# Minibinder design against a Christensenella DUF1934 domain-containing protein

Target sequence: MGKVFGFSWRAQPPAKTFPWWKEMDMTKTTQNIMVNIRGSQADEYDDSTMELYTEGMLTHDGGKYIIEYDESEISGMENTRTSLTVEGDRVQLRRTGAVETEFVFLKSRVFEAAYETPFGMMQMSVLPTQILSELSEEKGKINLEYVIRIGDQQAVNKLNIDYKKLPKA

Starting binder: MTLHERRKKYVKLLIKEALKAIEKSGTEKENKKIIDFAFEVLDEIDNGGDITDERLMDAAIRLMIFLTMYPDVDFNQIKVED

Predicted starting complex, target first:
């Protein structure tokens, strides 16, 4: 039951480790970055925005870019680390800590989640409509647009993530 | 506690999470409408006397949709404790 909390019970498990006995790849890099996360939401009531500036880590490994940062303290979310993995057209949001969850964004693929609430199981659908990225070890941009629907209400979310490499100490 | 009281507590938790997220983001001016809504609902819960379950559900849905803008919010961790 734990793994079905965020999205459907068919969410992909974390990938297995690279079988280094076949091939040793020495191109993996890890570095400190500044991450700027900007969000906006439009629905029938209003437009809303958010911003988050935080330090994090960028890992580049075999065509994959992983952005990691620690969650700020929010009720029930202490000691959680968030990672965003970008590989081609695929963006994976993963949280680790007391509870491990995983969301995968693929253009035009609906993801559904259900949450237990005092109103019953609350169904949420997420439809990514745009996924754009331009990534390097020095800087990068990720732009996500997705439609959220719960009950008869919906909104369009836009998430813009920028990072840049921090100078070494 | 009754289901109605549990629903009130749940909406108050969602309000708390929304206000914390806005404060962390520093976007109070840009999110005035949802903030005003949150305090209106909070006043209805604490002082209104007869807020309906339908109103509570509508408020919960609106607050949940707002919170989806924040990638670090996990609804599985927003629960009313007994």
């Amino acid at each position: 039951m734990g793994k079905v909390f965020g999205f459907s019970w068919r969410a992909q498990p974390p990938a297995k480790t690279f079988p280094w006995w076949k091939e040793m790849d020495m191109t993996k890099t890890t570095q400190n970055i500044m991450v700027n996360i900007r969000g906006s939401q439009a629905d029938e009531y209003d437009d809303s925005t958010m911003e988050l500036y935080t330090e994090g880590m960028l890992t580049h490994d075999g065509g994959k870019y992983i952005i990691e940062y620690d969650e700020s303290e929010i009720s029930g979310m202490e000691n959680t680390r968030t990672s965003l993995t970008v590989e081609g057209d695929r963006v994976q949001l993963r949280r680790t800590g007391a509870v491990e969850t995983e969301f995968v964004f693929l253009k035009s693929r609906v993801f559904e989640a259900a949450y237990e609430t005092p109103f019953g199981m609350m169904q949420m659908s997420v439809l990514p409509t745009q996924i754009l990225s331009e990534l390097s070890e020095e800087k990068g941009k990720i732009n996500l647009e997705y439609v959220i629907r719960i009950g008869d209400q919906q909104a369009v979310n836009k998430l813009n993530i920028d990072y840049k490499k921090l100078p070494k100490a | 506690m009754t289901l109605h009281e549990r629903r009130k507590k749940y909406v108050k938790l969602l309000i708390k999470e929304a206000l914390k997220a806005i404060e962390k983001s520093g976007t109070e001016k840009e999110n005035k409408k949802i903030i005003d809504f949150a305090f209106e609902v909070l006043d209805e819960i604490d002082n209104g006397g007869d807020i309906t379950d339908e109103r509570l559900m509508d408020a919960a849905i609106r607050l949940m949709i707002f919170l989806t803008m924040y990638p670090d919010v996990d609804f599985n961790q927003i629960k009313v404790e007994d």

All structures and binding outcomes here were computed, with no experimental measurement behind them.

## 1. Y10R, A60R and R62E

In the starting design, the first parent, binder Y10 (helix 1) lay against target T117, P118 and F119. In helix 3, A60 touched target F119, while R62 met Y45 and formed a salt bridge with D46.

These replacements were predicted to weaken binding greatly, and the variant could not be placed reliably. Charges beside the nonpolar F119 patch and an acid facing D46 were both plausible causes.

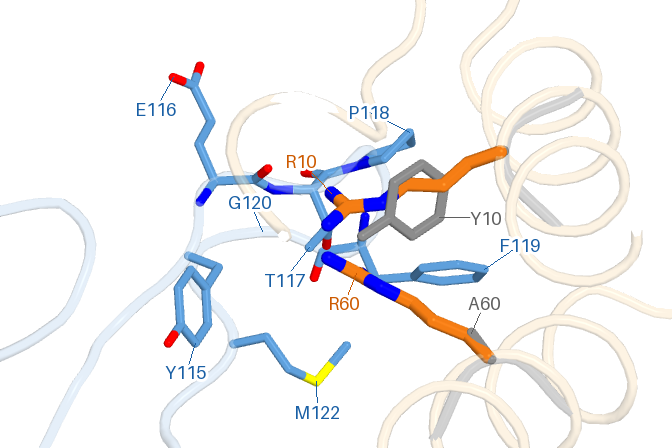
Y10R and A60R overlaid on the parent's pose near target T117, P118 and F119, with old side chains gray, new ones orange and target residues blue. Each close-up shows one of several predicted models, with close polar atoms joined by dashes; only those that persist from model to model count as bonds in the text.

## 2. K24E

Binder K24 (helix 1) touched target L52 and hydrogen-bonded to S72. Predicted target engagement with K24E was comparable to the parent's. The glutamate met target I74 instead, suggesting that the lysine's contacts were dispensable.

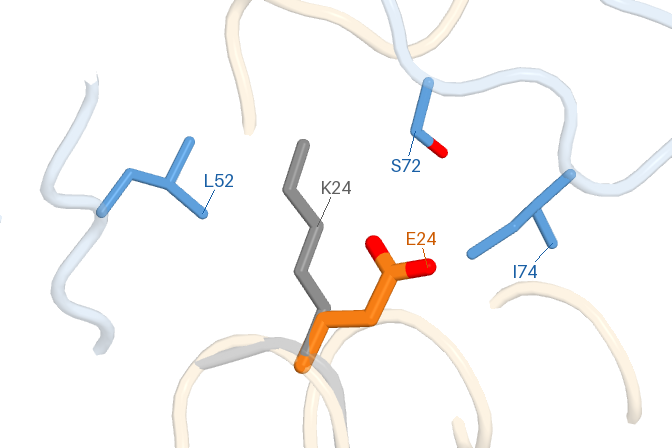
K24E with target L52, S72 and I74.

## 3. E30Y

Binder E30 (helix 2) only grazed target D47, S48 and T49. The E30Y change left predicted affinity about level. The ring rested on target T49, but binder K24 lost target S72, possibly offsetting any gain.

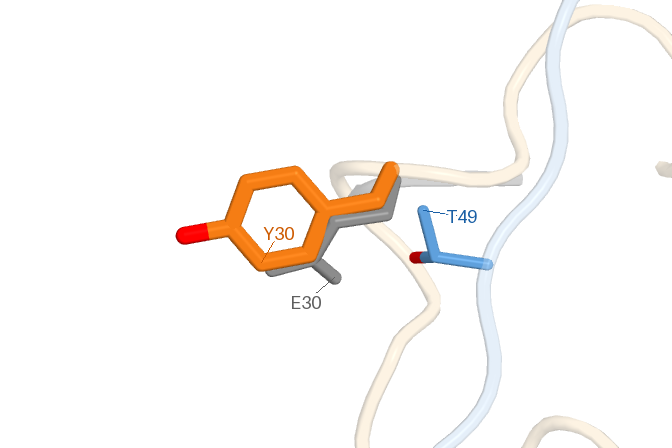
E30Y with target T49.

## 4. T68S

Binder T68 (helix 3) hydrogen-bonded to target Q41 and N157 and touched M124 and I148.

T68S was predicted to strengthen binding, and this variant became the parent. Serine kept target I148 and the N157 bond, while binder I65 gained target Q154. The contacts did not explain the benefit, though losing a methyl group may have eased crowding against the target's strands.

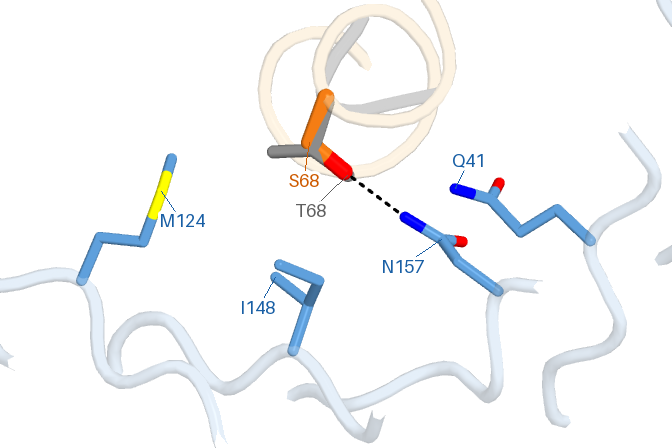
T68S with target Q41, M124, I148 and N157.

## 5. S25G, R62F and D72N

Binder S25 (helix 1) touched target M50 and hydrogen-bonded to the E51 backbone. Binder R62 lay against target Y45, and D72, in the loop after helix 3, sat near the like-charged target E71.

Modelled engagement fell far below the parent's. The binder shifted, and none of the new residues made substantial contact. Removing the charge repulsion evidently did not make up for the lost interactions.

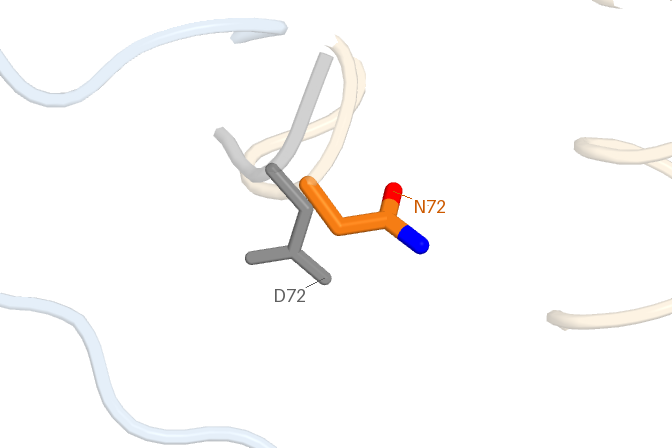
D72N, with no target residue near enough to draw.

## 6. Y10F, F66S and F75I

Binder Y10 touched target T117 through F119, F66 (helix 3) touched target S48, and loop residue F75 touched target Y115 and M124.

Together, the replacements made little difference to predicted affinity. F10 kept the same partners, suggesting that the hydroxyl was unnecessary. S66 only brushed target Q41, and I75 retained Y115.

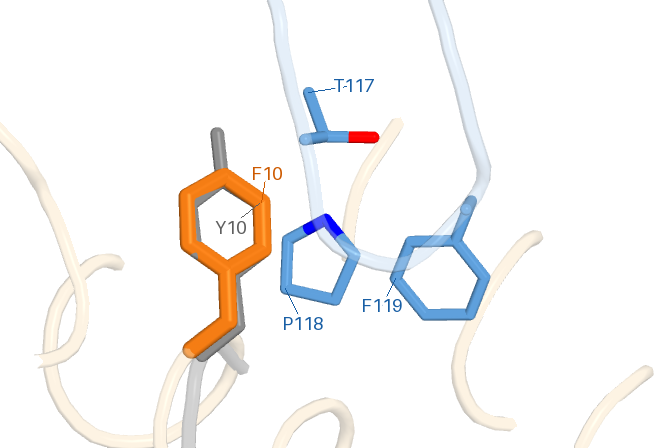
Y10F with target T117, P118 and F119.

## 7. I61K, V73E and V80Y

Binder I61 (helix 3) nestled against target M122, I150 and Q153. In the binder's final loop, the V73 backbone bonded to target R95, and V80 grazed target P118.

This set was predicted to weaken binding. K61 formed a salt bridge with target D152 but left M122 and I150. E73 lost the R95 bond, and Y80 found no lasting partner. The new charge pair probably could not repay the lost packing and backbone bond.

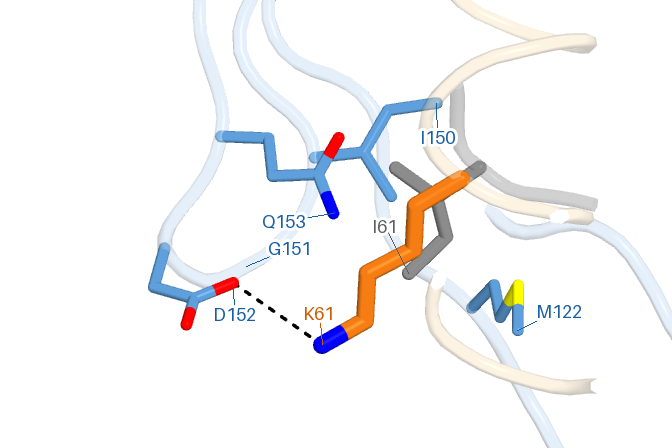
I61K with target M122, I150, D152 and Q153.

## 8. E17A, M69L and F75L

Binder E17 (helix 1) touched target S75. Binder M69, ending helix 3, spanned target G39 to Q41 and S48 to M50, while F75 met target Y115 and M124.

Predicted engagement improved, making this variant the parent. L69 exchanged target S48 for N157, L75 kept Y115, and A17 had no consistent contact. Binder M57, M64 and I65 gained target M122, Y115 and I148, respectively. Helix 3 may have seated better, though no single replacement could be credited.

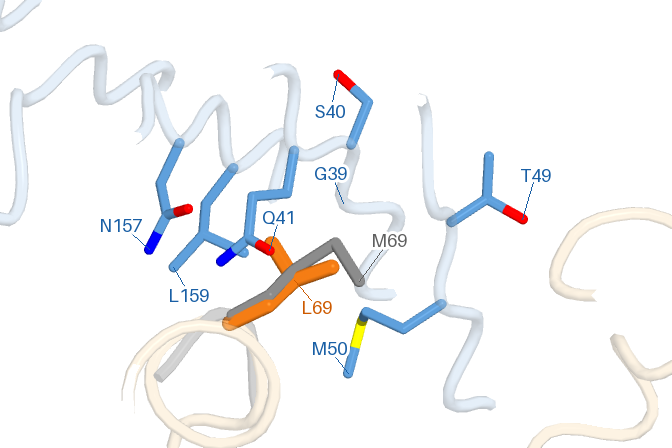
M69L with target G39, S40, Q41, T49, M50 and N157.

## 9. I65V

Binder I65 (helix 3) touched target I148, I150 and Q153, with a backbone bond to Q41. The I65V change did not appreciably alter predicted affinity. Valine kept the Q41 bond and I150, apparently enough at this position.

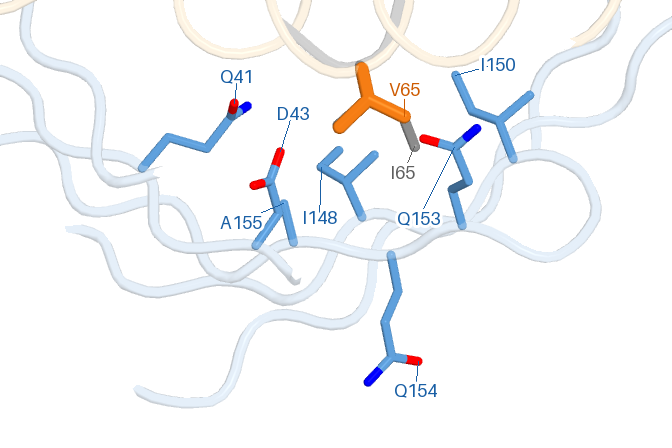
I65V with target Q41, I148, I150 and Q153.

## 10. R6M, F66R and L75R

Binder R6 (helix 1) grazed target P118, while F66 and L75 rested on target S48 and Y115, respectively.

The replacements were predicted to weaken binding. Yet M6 settled against target P118, R66 bonded to Q41 and paired with D46, and R75 bonded to Y115 and touched M124. Partly burying the arginines may have cost more than those bonds returned.

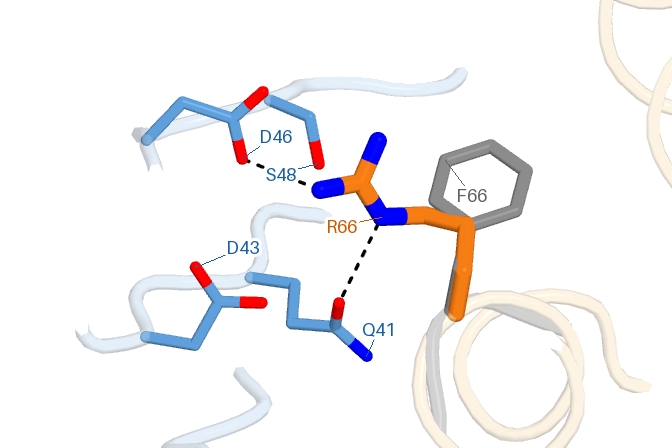
F66R with target Q41, D46 and S48.

## 11. T27K, Y70V and Q77L

Binder T27 (helix 2) hydrogen-bonded to the target T49 backbone and touched M50. Binder loop residues Y70 and Q77 met target M50 and M77, respectively.

Computed engagement was reduced. K27 traded its contacts for a salt bridge with target E51, V70 stayed on M50, and L77 added V99. Binder S25 also lost its bond to target E51. The lost backbone bonds or the missing ring at 70 may have been responsible.

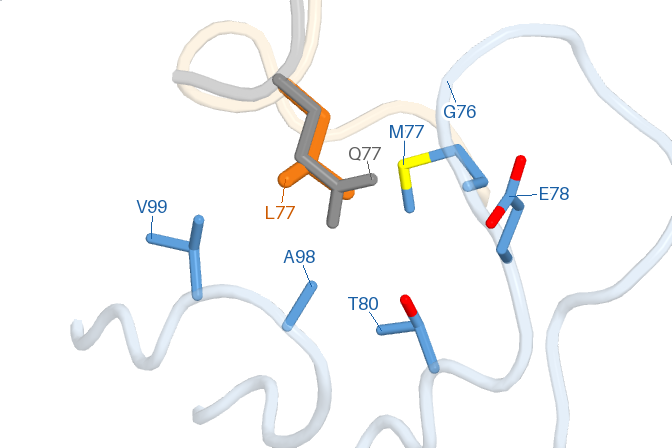
Q77L with target M77 and V99.

## 12. Y70M

Binder Y70, just past helix 3, lay against target M50. The Y70M change decreased predicted affinity. Methionine still reached M50, so the contacts offered no clear explanation. As with Y70V, a broad, rigid ring may have fitted better than an aliphatic side chain.

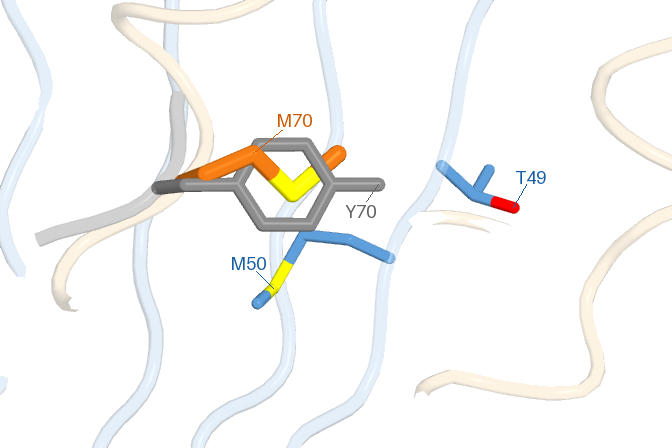
Y70M with target T49 and M50.

## 13. M57F, L69A and N76H

Binder M57 (helix 3) touched target F119 and M122. Binder L69 sat among target G39 to Q41, T49, M50 and N157, and loop residue N76 met target T101 and Y115.

This set was predicted to weaken binding greatly. F57 kept its partners and H76 kept target Y115, but A69 made only glancing contacts and the binder shifted. Alanine was probably too small to fill the site, although it was not tested alone.

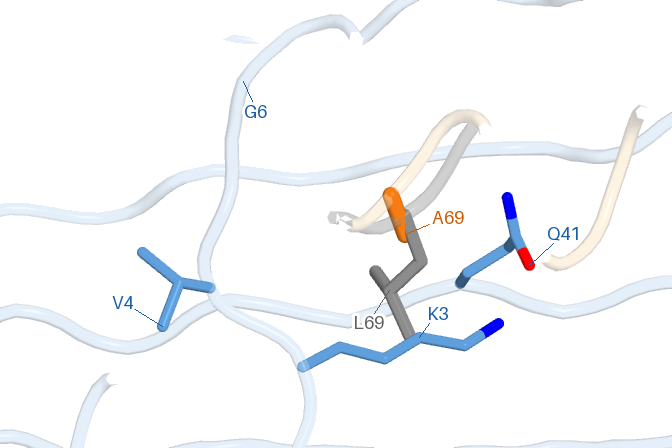
L69A with target K3, V4, G6 and Q41.

## 14. E30F, L69Q and D72R

Binder E30 touched target T49, L69 occupied its site beside target Q41 and M50, and D72 lay against target Y69 and E71.

Predicted engagement dropped sharply, and the pose moved. F30 made little contact, Q69 hydrogen-bonded to target Q41 and S48, and R72 paired with target E78. As with alanine, most of the leucine's packing vanished, suggesting that position 69 needed nonpolar bulk.

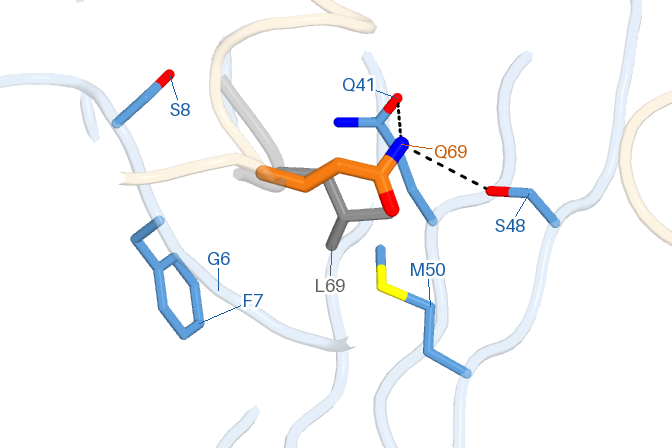
L69Q with target Q41, S48 and M50.

## 15. L3M, K20L and R62K

In helix 1, binder L3 touched target P118 and K20 grazed target E73. Binder R62 formed a salt bridge with target D46.

These changes left predicted affinity much as it was. M3 kept target P118, L20 met I74, and K62 paired with both D43 and D46. Either basic residue seemed to suit this acidic spot.

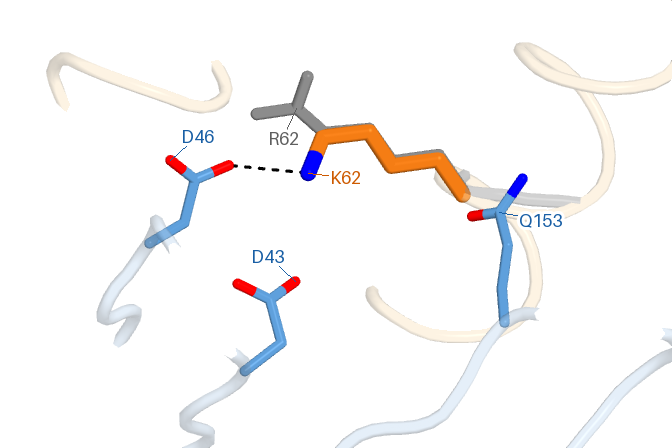
R62K with target D43 and D46.

## 16. Q77E

Binder loop residue Q77 rested on target M77. Q77E was predicted to leave binding about the same. The similarly shaped glutamate kept that contact, suggesting that charge mattered little here.

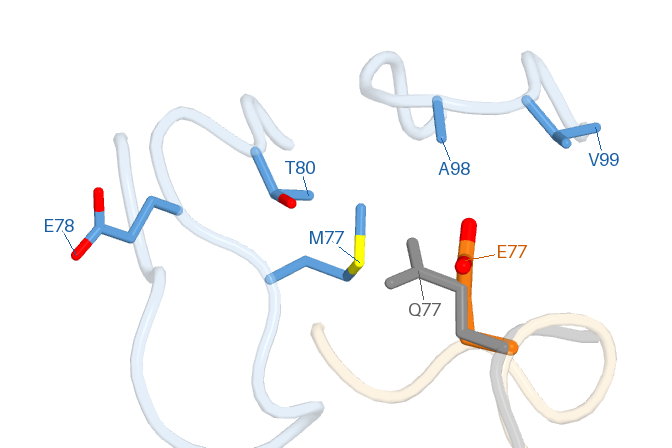
Q77E with target M77 and E78.

## 17. D58A

Binder D58 (helix 3) shared a backbone hydrogen bond with target Q153. Modelled engagement with D58A was comparable to the parent's. The bond survived, as expected if it did not depend on the acidic side chain.

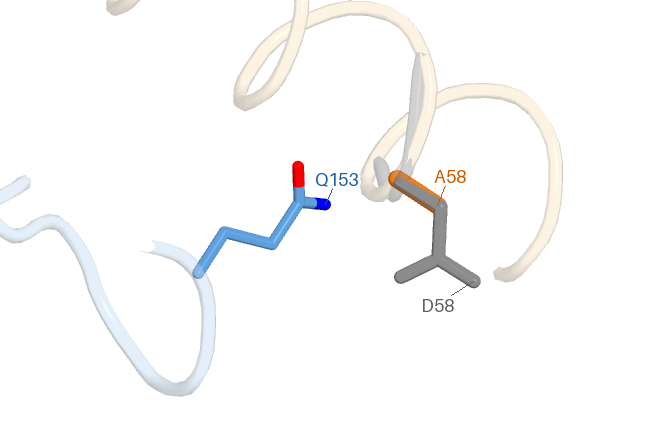
D58A with target Q153.

## 18. T27N

Binder T27 bonded to the target T49 backbone and touched M50. The T27N change had little effect on predicted affinity. Asparagine gave up M50 but still hydrogen-bonded to T49, which apparently sufficed.

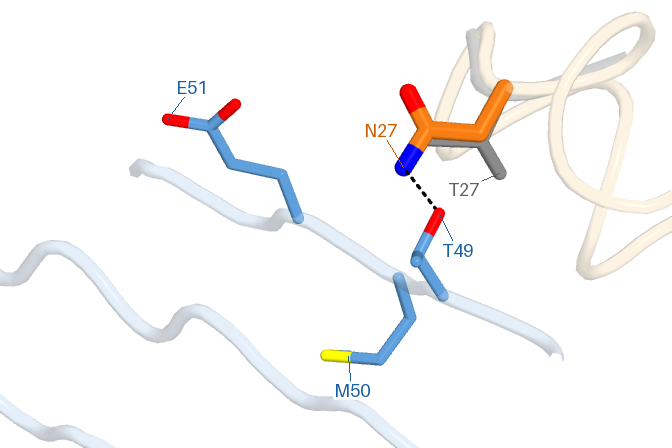
T27N with target T49 and M50.

## The resulting design

The best design was variant 8, carrying E17A, T68S, M69L and F75L. It was predicted to bind far better than the starting design, with a confidently modelled interface.

Final binder: MTLHERRKKYVKLLIKAALKAIEKSGTEKENKKIIDFAFEVLDEIDNGGDITDERLMDAAIRLMIFLSLYPDVDLNQIKVED

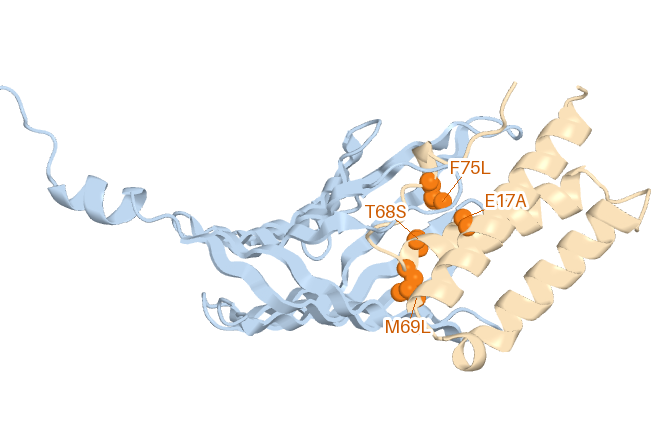
The final complex, with the target pale blue, the binder pale orange and side chains differing from the start as orange spheres.

## What the predictions favored

The predictions favored nonpolar packing from helix 3: binder I61, M64 and isoleucine or valine at 65 against the target's M122, I148 and I150 surface. They also favored a small serine at 68 near target N157, a leucine-sized hydrophobe at 69 near target Q41 and M50, and tyrosine at 70 against M50.

Around this core, the better models covered target P118 and F119 with an aromatic residue at binder 10 and nonpolar V11, L56, M57 and A60. They kept a hydrophobe at 75 against target Y115, a basic residue at 62 near target D46, and a modest polar residue at 27 bonded to target T49. Binder positions 24, 30, 58 and 77 tolerated the single replacements tried.

The predictions argued against methionine at 70 and, from combined replacements only, against alanine or glutamine at 69 and charges on the nonpolar patches. New salt bridges did not rescue variants that gave up packing or backbone hydrogen bonds.